# Designing an antibody Fv against an archaeal dodecin domain

The target is a dodecin domain-containing protein from a Nitrososphaerota archaeon, possibly just one domain of it.

Target sequence: MFKFHMIGTIGFESEILSSVTENIDKFIEEMTKQHGSTFKLIDIKFSSAAKPVEGTRQNSDVNYSALVIYEV

Starting heavy and light chains, each numbered sequentially: VH: EVKLEESGGGLVQPGGSLKLSCAASGFTSTNSIDSWVRQTPDKRLELVAATKQLSDDTYYPDSVKGRFTISRDRAKNTLYLQMSSLKSEDTAMYYCTRQVLKPFKPEDYWGQGTLVTVSA VL: DIVMTQSQKFMSTSVGDRVTVTCKASQNVDGYLAWYQQKPGQSPKGLIYSAHTRYSGVPDRFIGSGSGTDFTLTISNVQSGDLAEYFCQQSSGNQVTFGAGTKLELK

Predicted starting complex, target first:
């Protein structure tokens, strides 16, 4: 069935988890302000990956990624 | 820079056929709903066909279903409306429209229109 | 089909006034309501989407409001350039329907 609503995606990435979650919160707040009830959060796909440090140790840093899927 | 440009309108007899074209230029996003909207002489607006650029899903209202077909040529960035079995009530200005989703908000674009007159 | 009713076909106003255009849907449209402006000899142009949010470049004096079935477009400090026809449109679910339009004229 055809829908006149569009699916959007936006990605956030940081070595700091709170930056990712803050960006998601700000995105949701802005979209709610812009669209009201026509904004619907569909899903958040989250991932973390360990990053090797140069020349010595593994897994000393983590990279956090989120893909937010929404409808308007 | 961004524009939609319709062509192919004209005078046609009842029962006839006509193919409208809409050339799209300057668009960078492919997340869009592309539509044909007609405005009859009494100024009423009616959506007559829609499709999505990222899929081939199509929509037609009952007034034109089976008579009108929306299609596109992706290489030419051109949207089409094939009209057949035309009736006098199909007389209207036909607009090509594109609603594009950019981050945070949609954008809405309309061409200049092409006139279709169905008259005996 | 969802019928969109604009009860006033014509409205007269003066520059500087405040005018309210109404639109009623035959059923709940869940905020999927848009307003279009059409000046004489031009294509329609998007003005408001999601009932209350202006498209980029639309002046602050255009205010969309309402929910469910009852919606308004308010134009404050009317300018001569606002003399146009105004259409509401719903896109709830799997269909799109327009109101019949309201033409705004100077007294």
């Amino acid at each position: 069935m055809f829908k006149f609503h569009m699916i959007g995606t936006i990605g956030f990435e940081s070595e700091i988890l709170s930056s990712v979650t803050e960006n998601i919160d700000k995105f949701i707040e802005e979209m709610t302000k812009q669209h009201g009830s026509t904004f619907k959060l569909i899903d958040i796909k989250f991932s973390s990956a360990a990053k090797p440090v140069e020349g010595t140790r593994q897994n000393s840093d983590v990279n956090y990624s989120a893909l937010v899927i929404y409808e308007v | 820079e961004v524009k939609l440009e319709e062509s192919g309108g004209g005078l046609v007899q009842p029962g006839g056929s006509l193919k409208l074209s809409c050339a799209a230029s300057g668009f960078t996003s492919t997340n869009s709903i592309d539509s044909w909207v007609r405005q009859t002489p009494d100024k009423r607006l009616e959506l007559v066909a829609a499709t999505k650029q990222l899929s081939d899903d199509t929509y037609y209202p009952d007034s034109v279903k089976g008579r009108f077909t929306i299609s596109r040529d992706r290489a030419k960035n051109t949207l089409y409306l094939q009209m057949s079995s035309l009736k006098s009530e199909d007389t209207a200005m036909y607009y090509c429209t594109r609603q594009v989703l950019k981050p945070f908000k949609p954008e809405d674009y309309w061409g200049q229109g092409t006139l279709v007159t169905v008259s005996a | 089909d969802i019928v969109m009713t604009q009860s006033q076909k014509f409205m007269s106003t003066s520059v500087g006034d405040r005018v309210t255009v109404t639109c009623k849907a035959s059923q709940n449209v869940d905020g999927y309501l848009a307003w279009y402006q059409q000046k004489p000899g031009q294509s329609p142009k998007g003005l408001i989407y999601s009932a209350h949010t202006r498209y980029s470049g639309v002046p602050d004096r255009f205010i969309g409001s309402g929910s469910g079935t009852d919606f308004t477009l308010t134009i404050s400090n009317v300018q001569s350039g606002d003399l146009a026809e105004y259409f509401c449109q719903q896109s709830s679910g799997n269909q799109v329907t327009f109101g019949a339009g309201t033409k705004l004229e100077l007294k």

Every structure and binding outcome here comes from prediction, and none from measurement.

## Around the target's N-terminus

Does heavy S32T, in CDR-H1, make a stronger binder, a weaker binder, or no change? A weaker binder, by prediction. The serine only grazes target M6, yet with threonine the complex cannot be placed reliably. The extra methyl group may crowd the loop, though so faint a contact offers little explanation. The starting sequence remains the working design.

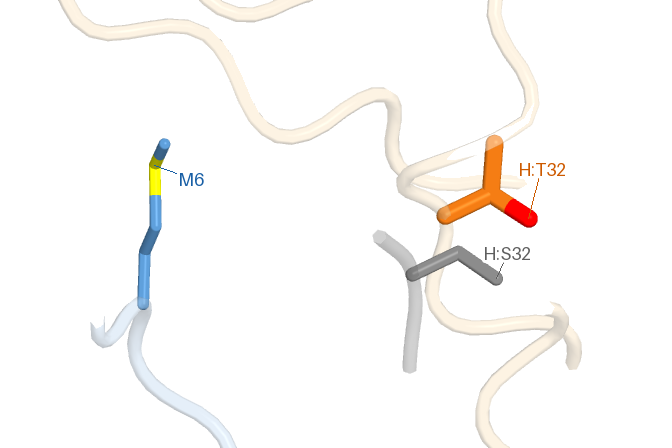
Heavy S32T beside target M6, with the old side chain in gray, the new one in orange and target residues in blue. Dashes in these pictures mark polar contacts in a single prediction; some don't hold up in repeat predictions, and the text doesn't count them.

What is the verdict on light S92D, in CDR-L3? Unfavourable, with weaker predicted binding. The serine just brushes target H5, and the aspartate variant has no dependable binding pose. A charge at this edge may be costly to shield from water, but that is an inference. The serine stays.

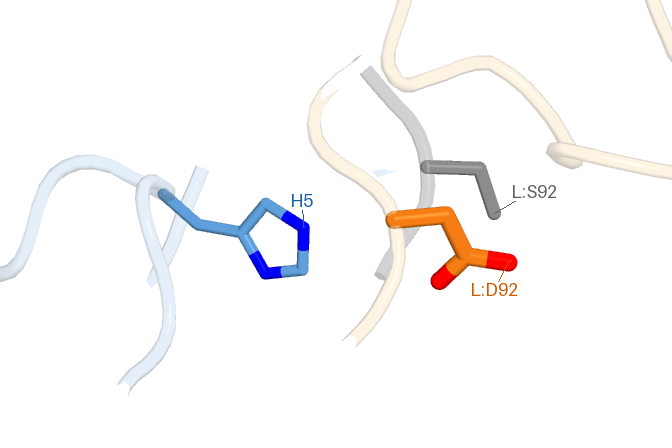
Light S92D beside target H5.

How does heavy K52W, in CDR-H2, affect recognition of the target? Predicted recognition suffers. The lysine lies against target F2 and hydrogen-bonds to the backbone of K3 and H5, a job well suited to a flexible chain with a charged tip. With tryptophan, no convincing pose emerges. A rigid ring probably cannot reproduce those bonds, and the lysine is kept.

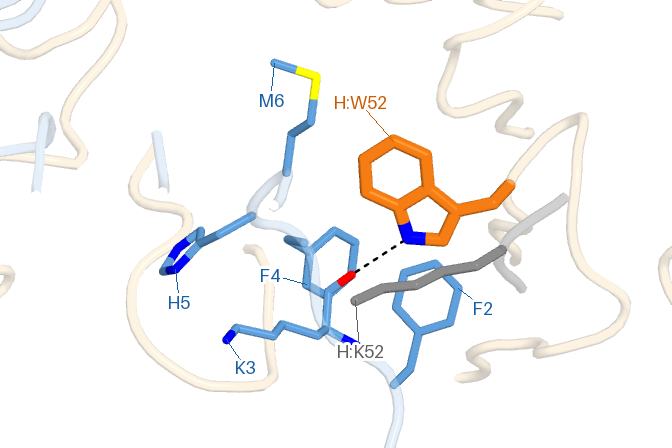
Heavy K52W with target F2, K3, F4, H5 and M6.

Is heavy I33L, in CDR-H1, an improvement over the working design? No, it is predicted to be on par. Isoleucine rests against target F4 and M6, and leucine keeps both while also reaching F2. Light S91 picks up target F4, but heavy A50 loses it, and heavy F104 loses target M31. This greasy patch seems to accept either shape, and the isoleucine remains.

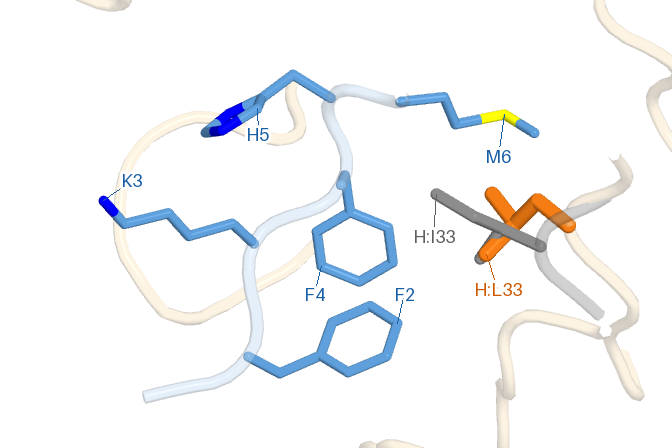
Heavy I33L with target residues F2 through M6.

## CDR-H3 and the target's helix and strands

Where do heavy F104L and P106K, both in CDR-H3, belong as a pair: stronger, weaker or unchanged? They give a stronger predicted binder. Heavy F104 sits against F27, E30 and M31 on the target's helix, with a backbone hydrogen bond to H35. Leucine keeps only F27 and M31.

At heavy 106, proline hardly reaches target H35, whereas lysine lies along V72, the target's last residue, and hydrogen-bonds to its backbone. Heavy P103 also gains a backbone bond to target Y70, and light Y49 a bond to target H35. The new polar links may outweigh the lost contacts, but neither mutation can be credited alone. Both enter the working design.

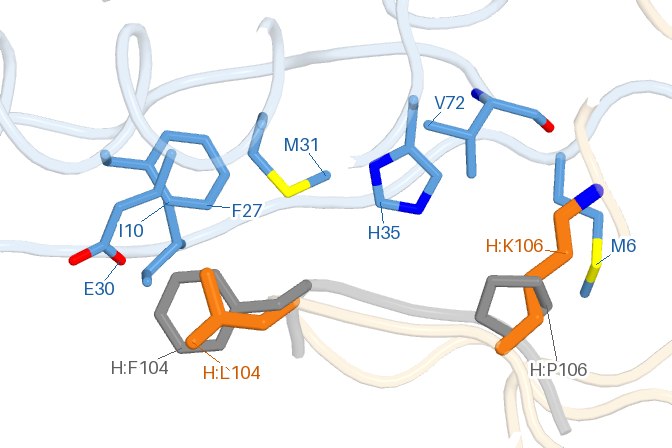
Heavy F104L and P106K with target M6, I10, F27, E30, M31, H35 and V72.

What is the verdict on heavy T51P, in CDR-H2, together with heavy L104Y? Unfavourable, as modelled binding weakens. Tyrosine keeps the leucine's contacts with target F27 and M31 and adds I10 and E30. The threonine's faint touch on target F2 disappears with proline.

The neighbours change too. Heavy Q53 and L54 gain contacts around target M6 and I7, but heavy A50 and D57 let go of target F2, and heavy K52 loses its bond to the target's K3 backbone. Proline may distort CDR-H2, although the tyrosine could share the blame. Neither is kept.

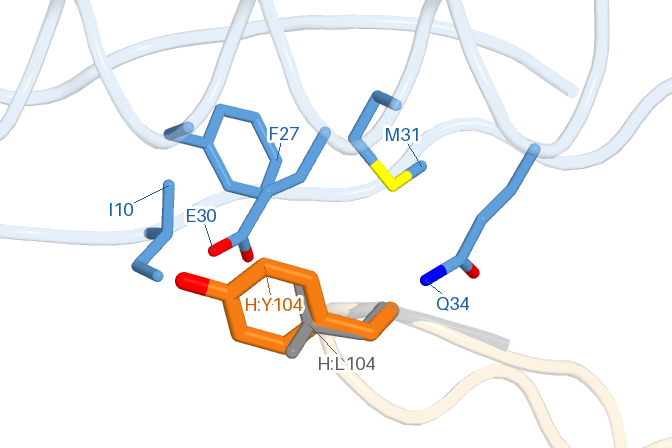
Heavy L104Y with target I10, F27, E30, M31 and Q34.

What does heavy L101D, in CDR-H3, do to recognition? It suffers badly in the prediction. The leucine nestles against M6 and V72, both nonpolar residues on the target's strands, and with aspartate there is no trustworthy pose. The likely reason is that a charge gives up its water here without finding a partner, while the hydrophobic contact is lost as well. The leucine stays.

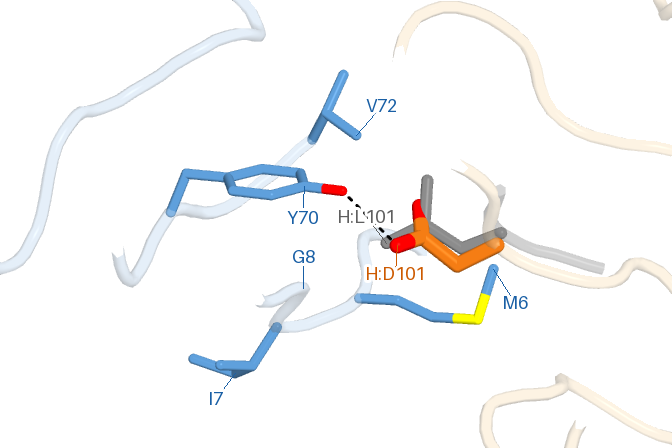
Heavy L101D with target M6, I7, G8, Y70 and V72.

Does heavy L104P improve on the working design? Yes, it is a predicted improvement. Where leucine meets target F27 and M31, proline meets E30 and Q34 and makes a backbone hydrogen bond to H35. Nearby, heavy L101 gains target Y70, heavy K105 gains Q34, and heavy K106 gains H35.

There are costs: the hydrogen bonds from heavy P103 to target Y70, heavy K106 to V72, and light Y49 to H35 all go. Proline restricts the backbone, so it may hold CDR-H3 in a shape that suits the end of the helix. It joins the working design.

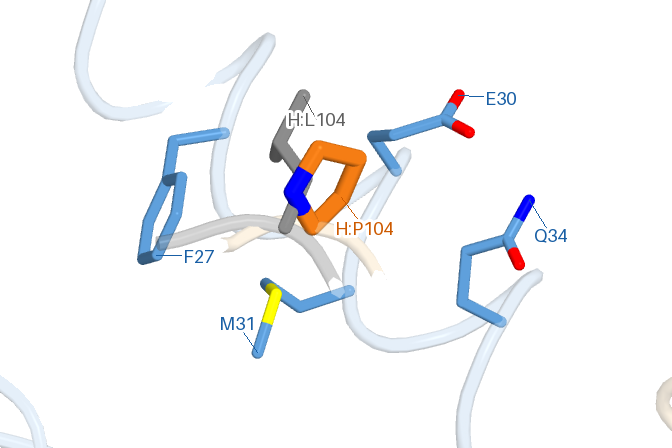
Heavy L104P with target F27, E30, M31 and Q34.

## The light chain's side of the interface

Is light S50T, in CDR-L2, stronger, weaker or no different? Weaker, according to the prediction. Serine touches target H35 and hydrogen-bonds to T38, while threonine merely rests against T38. Heavy P103 gains target M31, but light Y32 loses its packing with target H5 and T38, and heavy K106 loses H35. Both side chains carry a hydroxyl, so the added methyl presumably upsets a tight fit. The serine is retained.

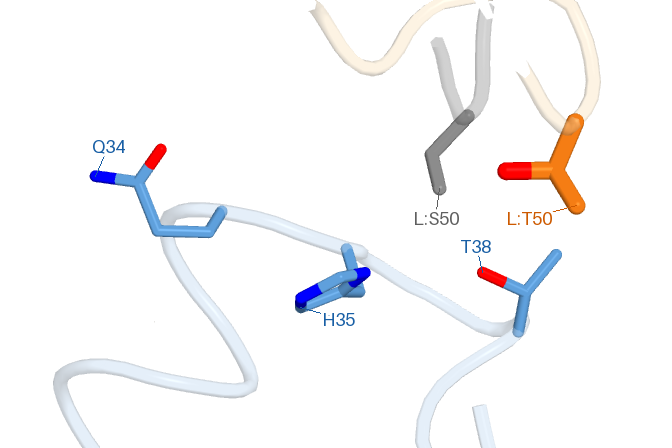
Light S50T with target Q34, H35 and T38.

What is the verdict on light Y49F, in the framework, with light G93W, in CDR-L3? Neutral, with predicted binding about the same. Phenylalanine keeps the ring contact with target H35 but lacks the hydroxyl for tyrosine's bond to Q34. Tryptophan preserves glycine's backbone-to-backbone bond with target F4, while the bond to H5 passes to the backbone of light S92. Both mutations may be tolerated, or their effects may cancel. The working design takes neither.

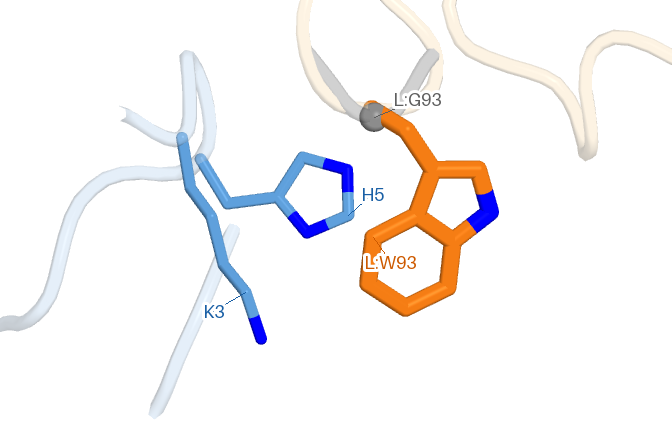
Light G93W with target K3 and H5.

## CDR-H2, CDR-H3 and CDR-L3

How well is the target recognised with heavy K52N and heavy K105G? Less well, the prediction says. Asparagine still touches target F2 but makes neither of the lysine's bonds to the K3 and H5 backbone, perhaps because it is too short. In CDR-H3, glycine gives up the other lysine's contact with target Q34 and only skims H35. Either loss could matter, and both lysines stay.

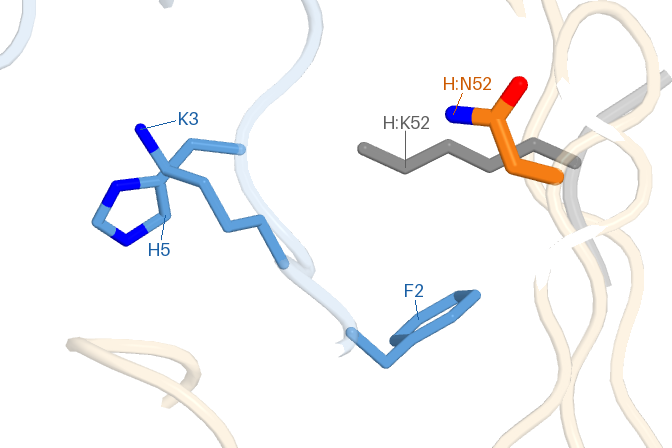
Heavy K52N with target F2, K3 and H5.

Is heavy D108S, at the base of CDR-H3, an improvement over the working design? Yes, predicted binding improves. Neither aspartate nor serine has a lasting contact with the target, so the contacts do not explain the gain. Removing the negative charge might alter how the loop sits. The serine is carried forward.

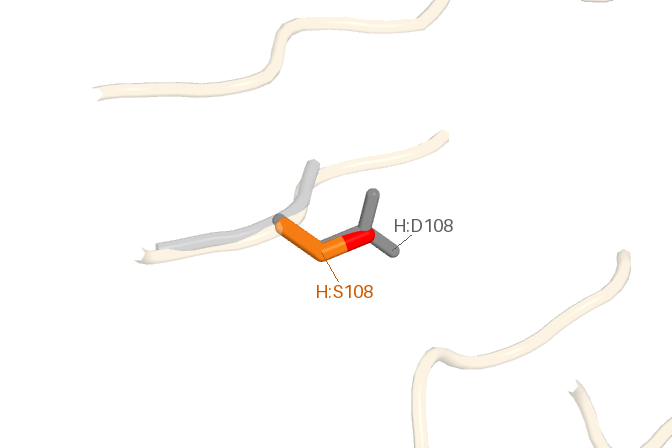
Heavy D108S, with no target residue close enough to be drawn.

Which bin does heavy K52L fall into: stronger, weaker or no change? It is predicted to be much weaker. Leucine keeps the contact with target F2 but cannot hydrogen-bond to the backbone of K3 and H5. Heavy Q99 and K106 gain target M6, and light Y49 loses its bond to Q34. Taken with the tryptophan and asparagine variants, this suggests that covering F2 is not enough and that the lysine's polar tip matters. The working design keeps it.

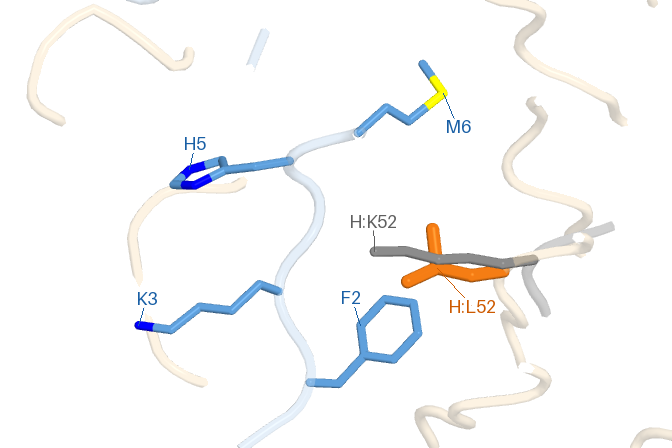
Heavy K52L with target F2, K3, H5 and M6.

What is the verdict on heavy P104F with heavy K106P, which restores the starting residues at both positions? Strongly unfavourable, with far weaker computed binding. Phenylalanine spreads over target I10, F27, E30 and M31, and its backbone bonds to Q34, where the proline's bonds to H35. At heavy 106, proline keeps target H35 but gives up the lysine's contact with V72. Heavy P103 gains target I10, and heavy K105 loses Q34.

Wider hydrophobic coverage does not rescue this pair, possibly because the loop's shape counts for more. Both mutations are dropped.

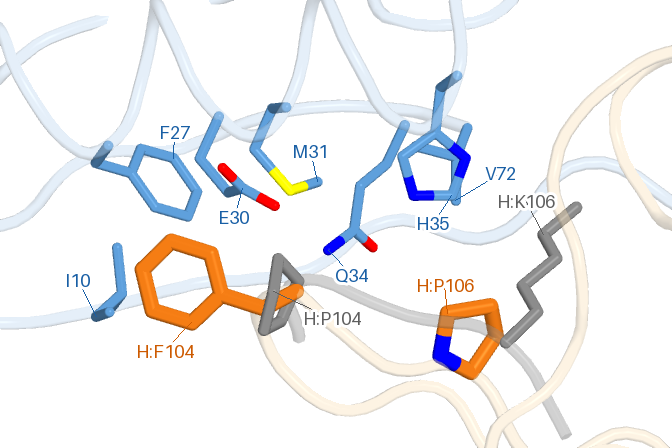
Heavy P104F and K106P with target I10, F27, E30, M31, Q34, H35 and V72.

And how does recognition fare when heavy P104F is paired with light G93E? It declines in the model. Phenylalanine again covers target I10, F27, E30 and M31, this time keeping the backbone bond to H35. Glutamate loses glycine's backbone bonds with target F4 and H5 and is left just grazing them.

Heavy K52 loses its bond to target H5, and light Y32 its bond to T38. Heavy K106 trades target H35 for a bond to the V72 backbone, and light S50 gains packing with target T38. The grip on the target's N-terminal loop seems to loosen, but the two mutations cannot be judged separately, and neither is adopted.

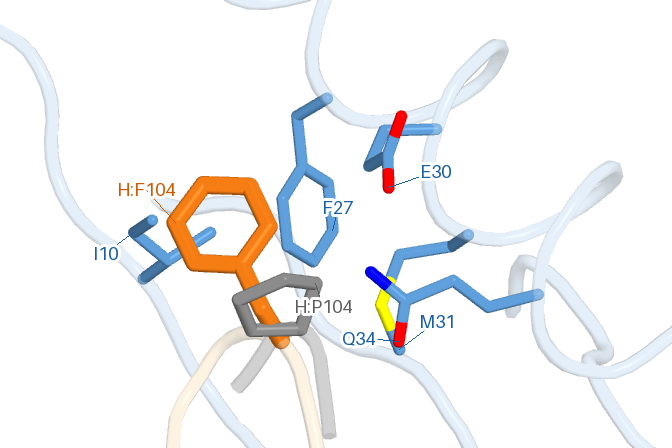
Heavy P104F with target I10, F27, E30, M31 and Q34.

## What this target wants from a binder

The best design carries heavy F104P, P106K and D108S. It is predicted to bind far better than the starting design, with a confidently modelled interface.

Its sequence: VH: EVKLEESGGGLVQPGGSLKLSCAASGFTSTNSIDSWVRQTPDKRLELVAATKQLSDDTYYPDSVKGRFTISRDRAKNTLYLQMSSLKSEDTAMYYCTRQVLKPPKKESYWGQGTLVTVSA VL: DIVMTQSQKFMSTSVGDRVTVTCKASQNVDGYLAWYQQKPGQSPKGLIYSAHTRYSGVPDRFIGSGSGTDFTLTISNVQSGDLAEYFCQQSSGNQVTFGAGTKLELK

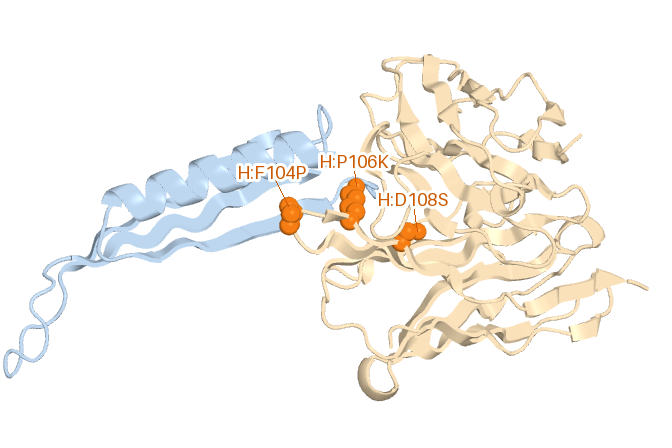
The whole final complex, with the target in pale blue, the binder in pale orange and the side chains that differ from the start as orange spheres.

At the target's N-terminus, the predictions favor nonpolar cover for F2, F4 and M6, supplied by heavy I33, L47, A50 and Y59 and light V96, with leucine equally acceptable at heavy 33. They also favor hydrogen bonds to the target's exposed backbone from heavy N31, light G93 and especially heavy K52, where no replacement tried matches lysine.

On the target's strands, they favor hydrophobic heavy L101 against M6, Y70 and V72. At the end of its helix, they favor compact heavy P104 followed by K105 and K106, with light Y32, Y49, S50 and T53 engaging target Q34, H35 and T38. Serine is preferred to aspartate at heavy 108, for reasons that remain unclear.

The predictions argue against aspartate at heavy 101 or light 92, and against even one extra methyl at heavy 32 or light 50. Putting an aromatic back at heavy 104 also fares poorly despite covering more of the target, though it is only ever tried alongside another mutation.